# Side-chain replacements in an antibody Fv directed at molybdopterin-guanine dinucleotide biosynthesis protein B

This site asked a binder to satisfy three kinds of chemistry at once: the exposed backbone of a glycine-containing loop, the positive charges of a second loop, and a partly aromatic helical face. The target was molybdopterin-guanine dinucleotide biosynthesis protein B from Methanomicrobia, or possibly one domain of it. All structures and binding effects were model predictions, and experiments might show otherwise.

Target sequence: MKVISIIGEKKSGKTALIQYLIAYLKEYGKVGCIKHAHELDLDAPIAKDTDRFFNAGAEVVIGASEEKTVKICGGKNLKELIEEIAASGVDFVLVEGFKSSNLPKIALNDFSDEEVSNIVKRIDFRGKMSEEMITEIVQIIRSLEDYQTFLSL

Starting antibody Fv: VH: QVQLRESGPGLVKPSQTLSLTCTVSGDSVTNSDYDWNWIRQRPGRGLEWIGYIDYDRATNYNPSLRSRIAISLETAKNQLSLRLSSVSAADTAIYYCAREDVFIIFDLFYFYFDFWGQGTLVTVSS VL: DIQMTQSPSSLSASVGDRVTITCRASHNIYKNLNWYQQKPGKAPKLLIYAASRLQSGVPSRFSGSGSRTDFTLTISSLQPEDFAAYYCQQSFIEPYTFGQGTRLEIK

Binder residues carry H: or L: for the heavy or light chain, and target residues have no prefix. Numbering is sequential along each chain and follows no antibody scheme. Each step was made on the current lead, initially the starting Fv, and compared with it.

## CDR-H3 and its neighbours

Step 1 introduced H:Tyr55Phe/H:Phe106Met/H:Leu108Gly. H:Tyr55 had hydrogen-bonded to Arg126, H:Phe106 had grazed Lys11, and H:Leu108 had rested against Thr15 and Ala16. With these replacements, the modelled complex seemed far more loosely bound. H:Phe55 and H:Gly108 made no steady contact, and neighbouring H:Asp107 lost hydrogen bonds to Ser12, Thr15 and Ala16. Glycine may have loosened the loop as well as removing packing, although its effect was not isolated.

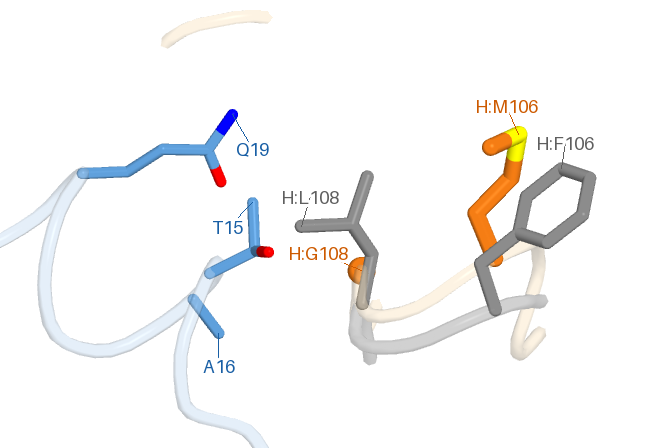
H:Leu108Gly and H:Phe106Met are shown near Thr15, Ala16 and Gln19, with old side chains gray, new ones orange and target residues blue. These views use one predicted model apiece and draw its polar contacts as dashes; the text counts only contacts that most of the models share.

Step 2 made H:Asp56Trp/H:Phe111Arg/L:Ile93Leu. H:Asp56 had scarcely reached Arg126, H:Phe111 had covered Gly127 and Lys128, and L:Ile93 had contacted Tyr24 and Met129 through Glu131. In the predictions, the set appeared to compromise binding. H:Arg111 hydrogen-bonded to the Arg126 backbone but brought positive charge close to Arg126 and Lys128, while L:Leu93 lost Tyr24. Repulsion and poorer packing plausibly outweighed a new salt bridge from H:Asp35 to Arg126.

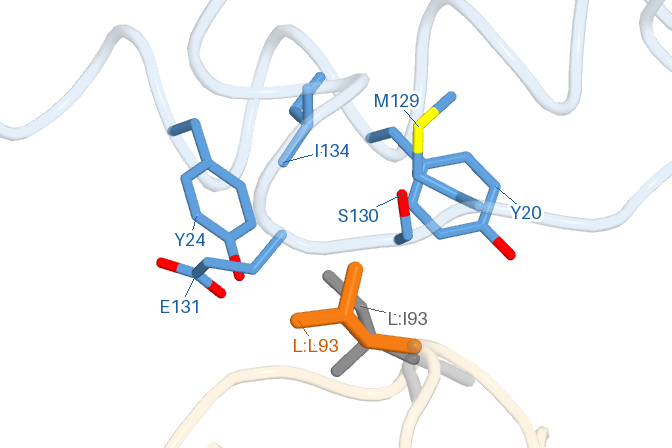
L:Ile93Leu is shown among Tyr20, Tyr24, Met129 and Ile134.

Step 3 concerned H:Asp107Ser/H:Phe111Asp/L:Phe92Ala. H:Asp107 had hydrogen-bonded along the backbone from Ser12 to Ala16, H:Phe111 had lain on Gly127 and Lys128, and L:Phe92 on Tyr20 and Ala23. Relative to the current lead, predicted affinity was sharply lowered. No reliable binding pose emerged, perhaps because all three parts of the site had lost a partner together.

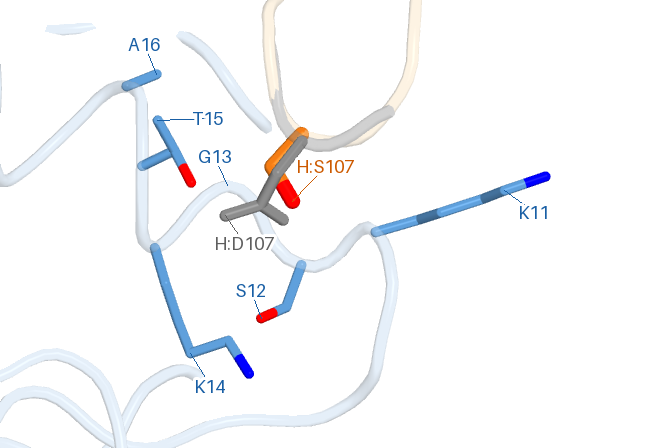
H:Asp107Ser is shown beside the target segment from Lys11 to Ala16.

Step 4 tested H:Phe106Glu/H:Phe109Leu. H:Phe106 had only brushed Lys11, whereas H:Phe109 had spanned both target loops at Ser12, Gly13, Arg126 and Gly127. The computed result was a loss of binding. H:Leu109 retained only Gly127, and H:Glu106 formed no salt bridge with Lys11. H:Asp107 exchanged hydrogen bonds to Lys14 and Thr15 for a salt bridge with Lys14, suggesting that the binder loop had shifted.

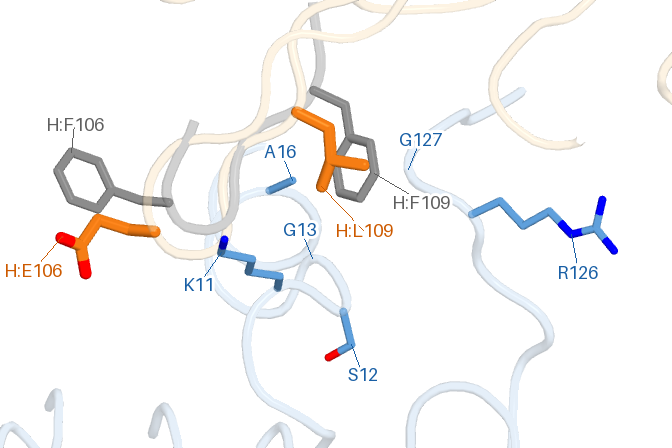
H:Phe109Leu and H:Phe106Glu are shown with Lys11, Gly13, Arg126 and Gly127.

Step 5 evaluated H:Tyr52Asp/L:Ile93Ser, where the tyrosine had leaned on Lys128 and the isoleucine on Tyr24 and Met129 through Glu131. The resulting Fv was predicted to be a looser binder than the current lead. H:Asp52 formed a salt bridge with Lys128, and L:Ser93 a hydrogen bond with Tyr24. Polar groups pay to shed water, so these bonds probably did not compensate for the lost nonpolar packing.

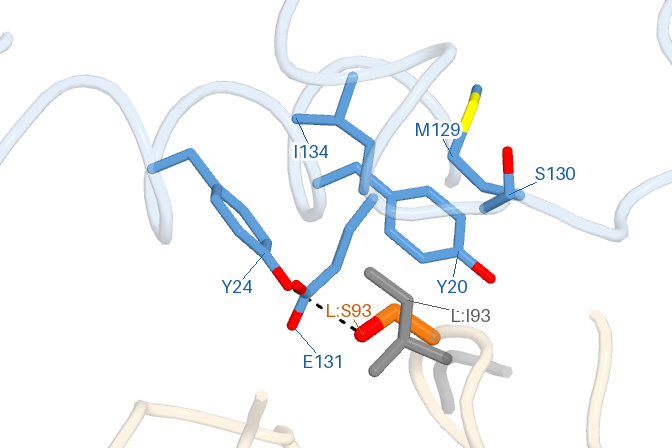
L:Ile93Ser is shown with Tyr24, Met129, Ser130 and Glu131.

## Around the Arg126–Lys128 loop

Step 6 introduced H:Asn60Asp/H:Phe111Trp. H:Asn60 had made marginal contact with Ser130, and H:Phe111 had covered Gly127 and Lys128. With this pair, the modelled complex seemed more tightly bound, and the variant became the current lead. H:Trp111 kept the packing and added a hydrogen bond to the Gly127 backbone, while H:Asp60 remained peripheral. The indole NH offered a likely explanation, but extra negative charge near a basic loop could also have helped.

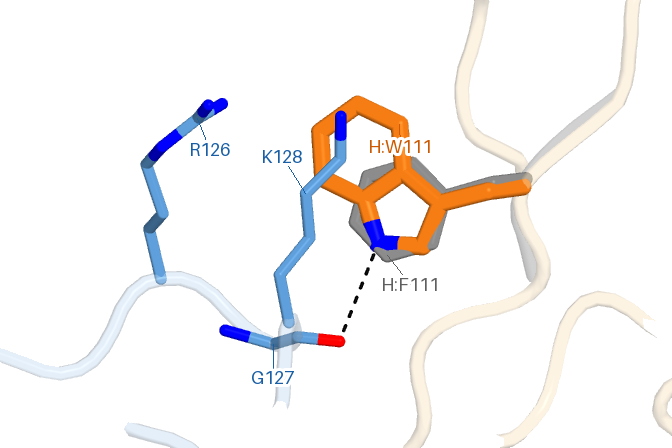
H:Phe111Trp is shown against Arg126, Gly127 and Lys128.

Step 7 made H:Asp35Trp/H:Asp54Tyr/H:Trp111Glu. Both aspartates had paired with Arg126, H:Asp35 also with Lys128, and H:Trp111 had engaged Gly127 and Lys128. In the model, the set appeared to compromise binding severely. H:Trp35 lay against Lys128, H:Tyr54 had no stable partner, and H:Glu111 hardly reached the loop. The lost salt bridges and aromatic cover were the likely causes, and an acid at a different position did not restore them.

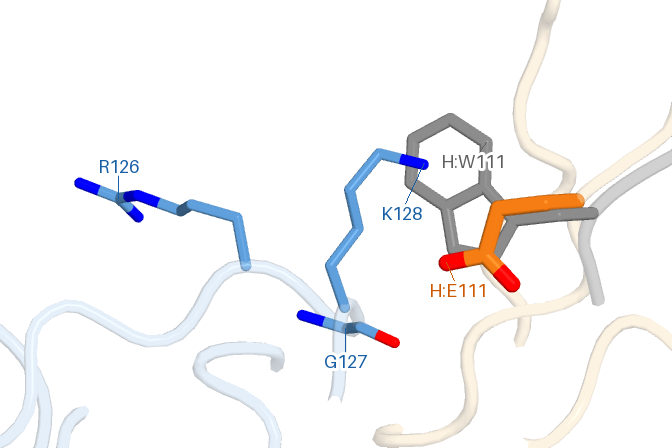
H:Trp111Glu is shown beside Arg126, Gly127 and Lys128.

Step 8 concerned H:Trp111Glu/L:Phe92Tyr, changing the ring on Gly127 and Lys128 and the ring on Tyr20 and Ala23. Predicted affinity fell far below that of the current lead. The Fv could not be placed with confidence, so no contacts explained the result. H:Glu111 was common to this loss and the preceding one, leaving the effect of L:Tyr92 unresolved.

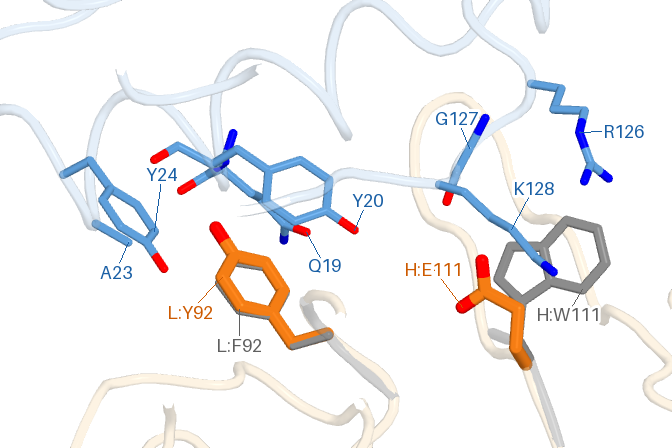
L:Phe92Tyr and H:Trp111Glu are laid onto the earlier design's pose near Tyr20, Ala23, Gly127 and Lys128.

Step 9 tested H:Phe109Tyr/L:Glu94Leu. H:Phe109 had contacted Gly13, Arg126 and Gly127, while L:Glu94 had touched Ser130 and bonded backbone to backbone with Met129. The computed result was essentially no change in binding, and the current lead was retained. H:Tyr109 settled on Phe125 and Gly127, L:Leu94 added a backbone bond to Glu131, and H:Asp56 paired with Arg126. Losses, including H:Asp107 packing against Lys14, may have offset these gains.

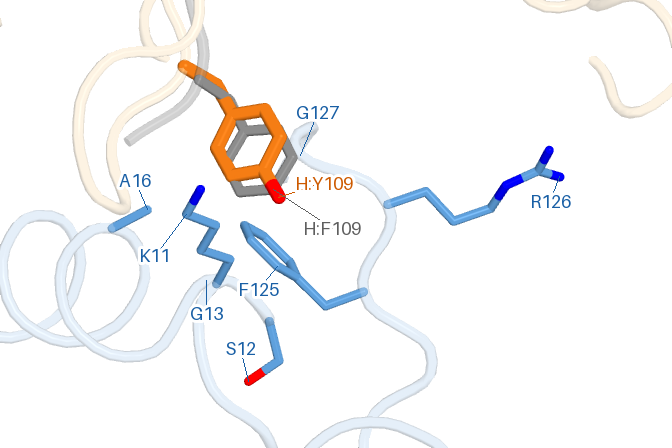
H:Phe109Tyr is shown with Gly13, Phe125, Arg126 and Gly127.

## The Lys11–Ala16 segment and adjoining helix

Step 10 evaluated H:Asp107Tyr/H:Leu108Phe/L:Tyr96Val. H:Asp107 had bonded along Ser12 to Ala16, H:Leu108 had contacted Thr15 and Ala16, and L:Tyr96 had skimmed Lys128. The variant was predicted to be a much looser binder than the current lead. It had no dependable pose. A backbone pocket suited to a small anion would probably accommodate tyrosine poorly, though the other replacements may have contributed.

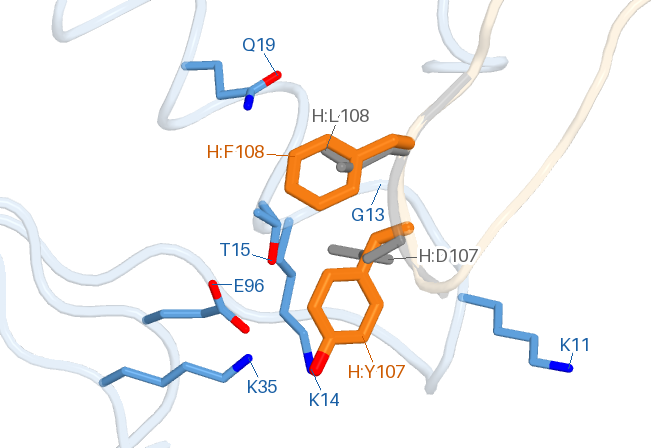
H:Asp107Tyr and H:Leu108Phe are laid onto the earlier design's pose near Gly13, Lys14, Thr15 and Gln19.

Step 11 introduced H:Asp35Tyr/H:Asp107Ser. The first aspartate had bridged Arg126 and Lys128, and the second had occupied the backbone pocket. With both replaced, the modelled complex seemed more loosely bound. H:Tyr35 merely rested on Lys128, and H:Ser107 kept only glancing contacts. New bonds from H:Asp56 to Arg126 and L:Tyr96 to Lys128 apparently could not make up for the missing carboxylates.

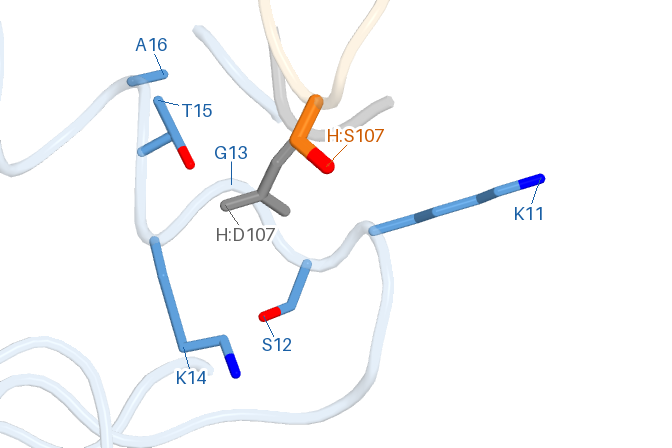
H:Asp107Ser is shown with Ser12, Gly13, Lys14 and Thr15.

Step 12 made H:Leu108Ala/L:Tyr30Ile/L:Phe92Ser. The original residues had lined the helix, H:Leu108 at Thr15 and Ala16, L:Tyr30 at Gln19, and L:Phe92 at Tyr20 and Ala23. In the predictions, the set appeared to weaken binding greatly. The pose was uncertain, but shrinking all three side chains presumably removed much of the packing on this face.

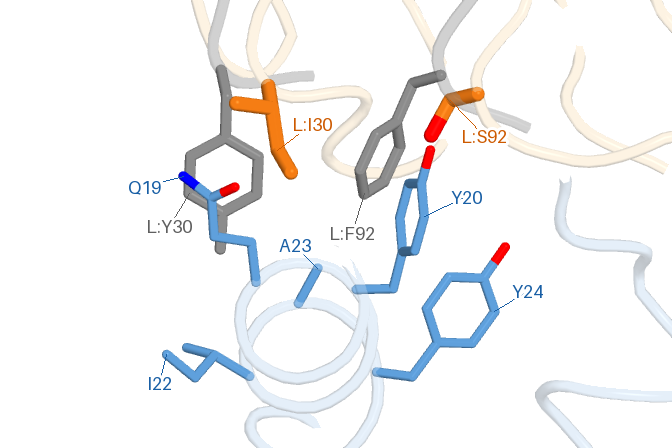
L:Phe92Ser and L:Tyr30Ile are shown with Gln19, Tyr20 and Ala23.

Step 13 concerned H:Asp35Glu/H:Glu100Asp/H:Leu108Ile. Both acids had paired with Lys128, H:Asp35 also with Arg126, and H:Leu108 had lain on Thr15 and Ala16. Relative to the current lead, predicted affinity was lowered. The bridges to Lys128 survived, but Arg126 paired with H:Asp56 instead of H:Glu35, and H:Ile108 traded Ala16 for Gln19. Since charge was conserved, side-chain length or branching probably mattered.

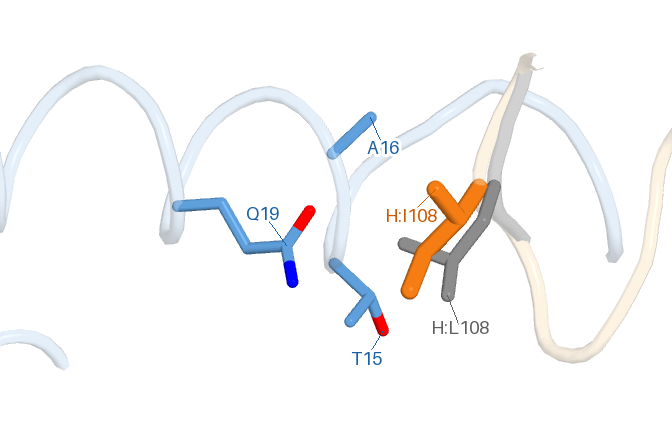
H:Leu108Ile is shown beside Thr15, Ala16 and Gln19.

## CDR-L3 and the heavy-chain loops

Step 14 tested H:Phe106Val/L:Glu94Lys. H:Phe106 had grazed Lys11, and L:Glu94 had contacted Ser130 and the Met129 backbone. The computed result was a loss of binding. L:Lys94 nevertheless added a backbone bond to Glu131, and L:Ile93 reached Ile134, so the contacts did not explain it. Positive charge near Lys128 or an altered CDR-H3 shape were possible causes.

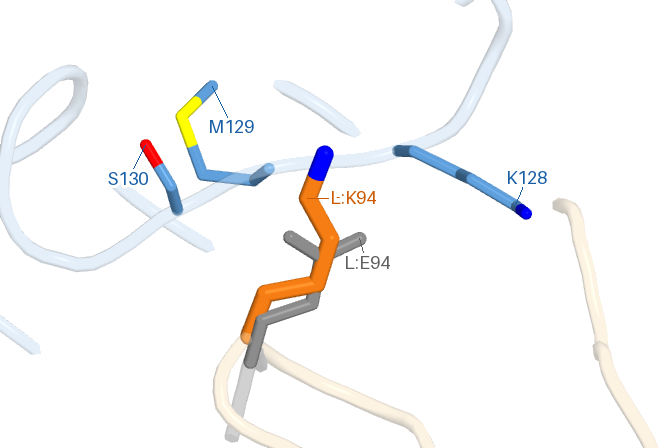
L:Glu94Lys is shown with Lys128, Met129 and Ser130.

Step 15 evaluated H:Phe106Gly/H:Phe109Tyr/H:Trp111Phe. H:Phe106 had brushed Lys11, H:Phe109 had spanned Gly13, Arg126 and Gly127, and H:Trp111 had bonded to Gly127. The variant was predicted to bind more loosely than the current lead. H:Tyr109 gained a hydrogen bond to the Lys11 backbone, while H:Phe111 kept its packing but lost the bond to Gly127. This was consistent with a role for the indole, although glycine flexibility could also have been costly.

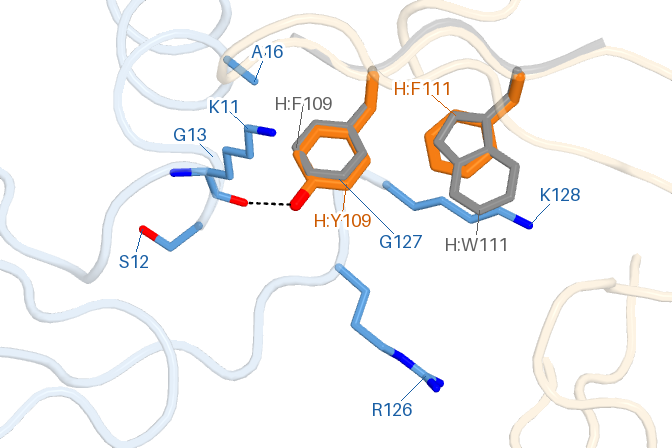
H:Phe109Tyr and H:Trp111Phe are shown with Lys11, Arg126, Gly127 and Lys128.

Step 16 introduced H:Phe109Tyr/L:Ile29Val/L:Glu94Leu. H:Phe109 had contacted Gly13, Arg126 and Gly127, L:Glu94 had met Met129 and Ser130, and L:Ile29 in CDR-L1 had no steady target partner. With this set, the modelled complex seemed more tightly bound, and all three replacements entered the current lead. H:Tyr109 lay on Ala16 and Gly127, while L:Leu94 added packing against Met129 and a backbone bond to Glu131. H:Asp56 paired with Arg126 and L:His27 bonded to the Ala23 backbone, though H:Asp107 lost its bond to Ser12. Only L:Ile29Val distinguished this variant from step 9, so it apparently helped indirectly in this background, perhaps by letting CDR-L1 settle against the helix.

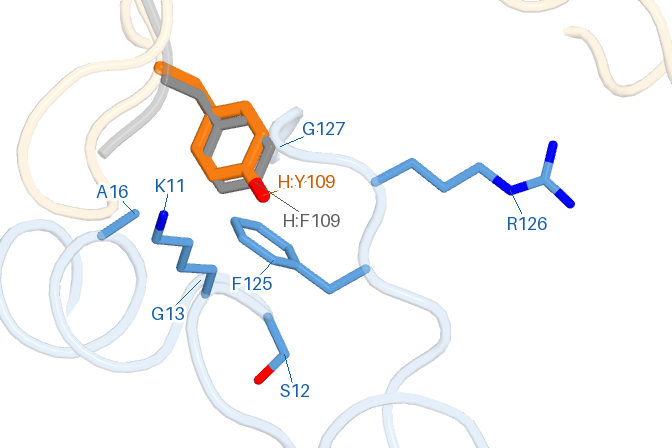
H:Phe109Tyr is shown with Gly13, Ala16, Arg126 and Gly127.

Step 17 made H:Asp35Lys/H:Asp54Gly/L:Phe92Ile. The aspartates had paired with Lys128 and Arg126, respectively, and L:Phe92 had covered Tyr20 and Ala23. In the model, the set appeared to compromise binding severely. Those salt bridges disappeared, as did that of H:Asp56, and L:Ile92 lost Ala23. Removing acids while placing H:Lys35 against Lys128 probably spoiled the charge match.

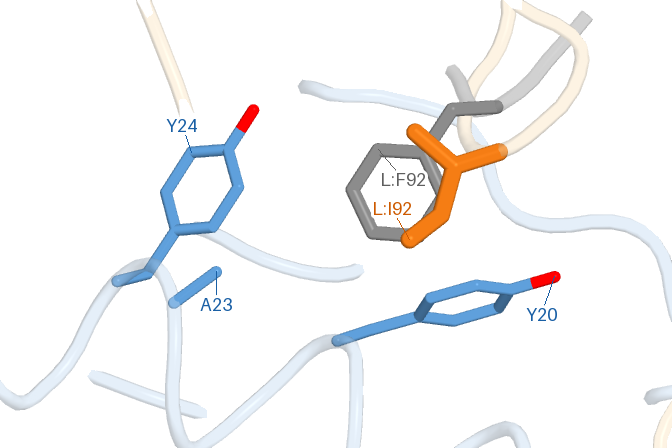
L:Phe92Ile is shown beside Tyr20, Ala23 and Tyr24.

## The whole interface

The best design came from step 16. It carried H:Asn60Asp/H:Phe109Tyr/H:Phe111Trp/L:Ile29Val/L:Glu94Leu, had a confidently modelled interface, and was predicted to bind more tightly than the starting Fv.

Final sequence: VH: QVQLRESGPGLVKPSQTLSLTCTVSGDSVTNSDYDWNWIRQRPGRGLEWIGYIDYDRATDYNPSLRSRIAISLETAKNQLSLRLSSVSAADTAIYYCAREDVFIIFDLYYWYFDFWGQGTLVTVSS VL: DIQMTQSPSSLSASVGDRVTITCRASHNVYKNLNWYQQKPGKAPKLLIYAASRLQSGVPSRFSGSGSRTDFTLTISSLQPEDFAAYYCQQSFILPYTFGQGTRLEIK

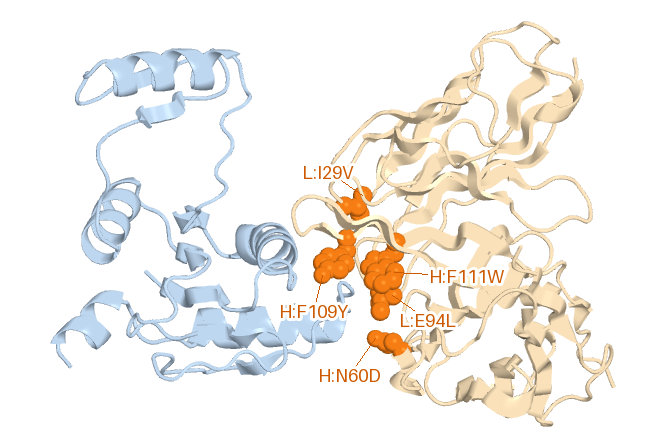
The final complex is shown with the target pale blue, the binder pale orange and side chains that differ from the start as orange spheres.

Because replacements came in groups, preferences at single positions remained inferences. At the Lys11–Ala16 segment, the predictions favored a small carboxylate, H:Asp107, flanked by nonpolar H:Leu108 and an aromatic ring at H:109. At Arg126 and Lys128, they favored acids of suitable reach, namely H:Asp35, H:Asp54, H:Asp56 and H:Glu100, together with aromatic cover from H:Tyr52 and H:Trp111, whose indole could also bond to backbone. Along the helix and around Met129, they favored aromatic L:Tyr30 and L:Phe92 and aliphatic L:Ile93 and L:Leu94, supported by L:Val29.

The predictions disfavored sets that put positive charge near the basic loop, placed either charge at H:111, replaced H:Asp107, or exchanged packing side chains for small or polar ones. Every set that replaced H:Phe106 also fared worse, so the predictions favored keeping that ring despite its slight contact with the target.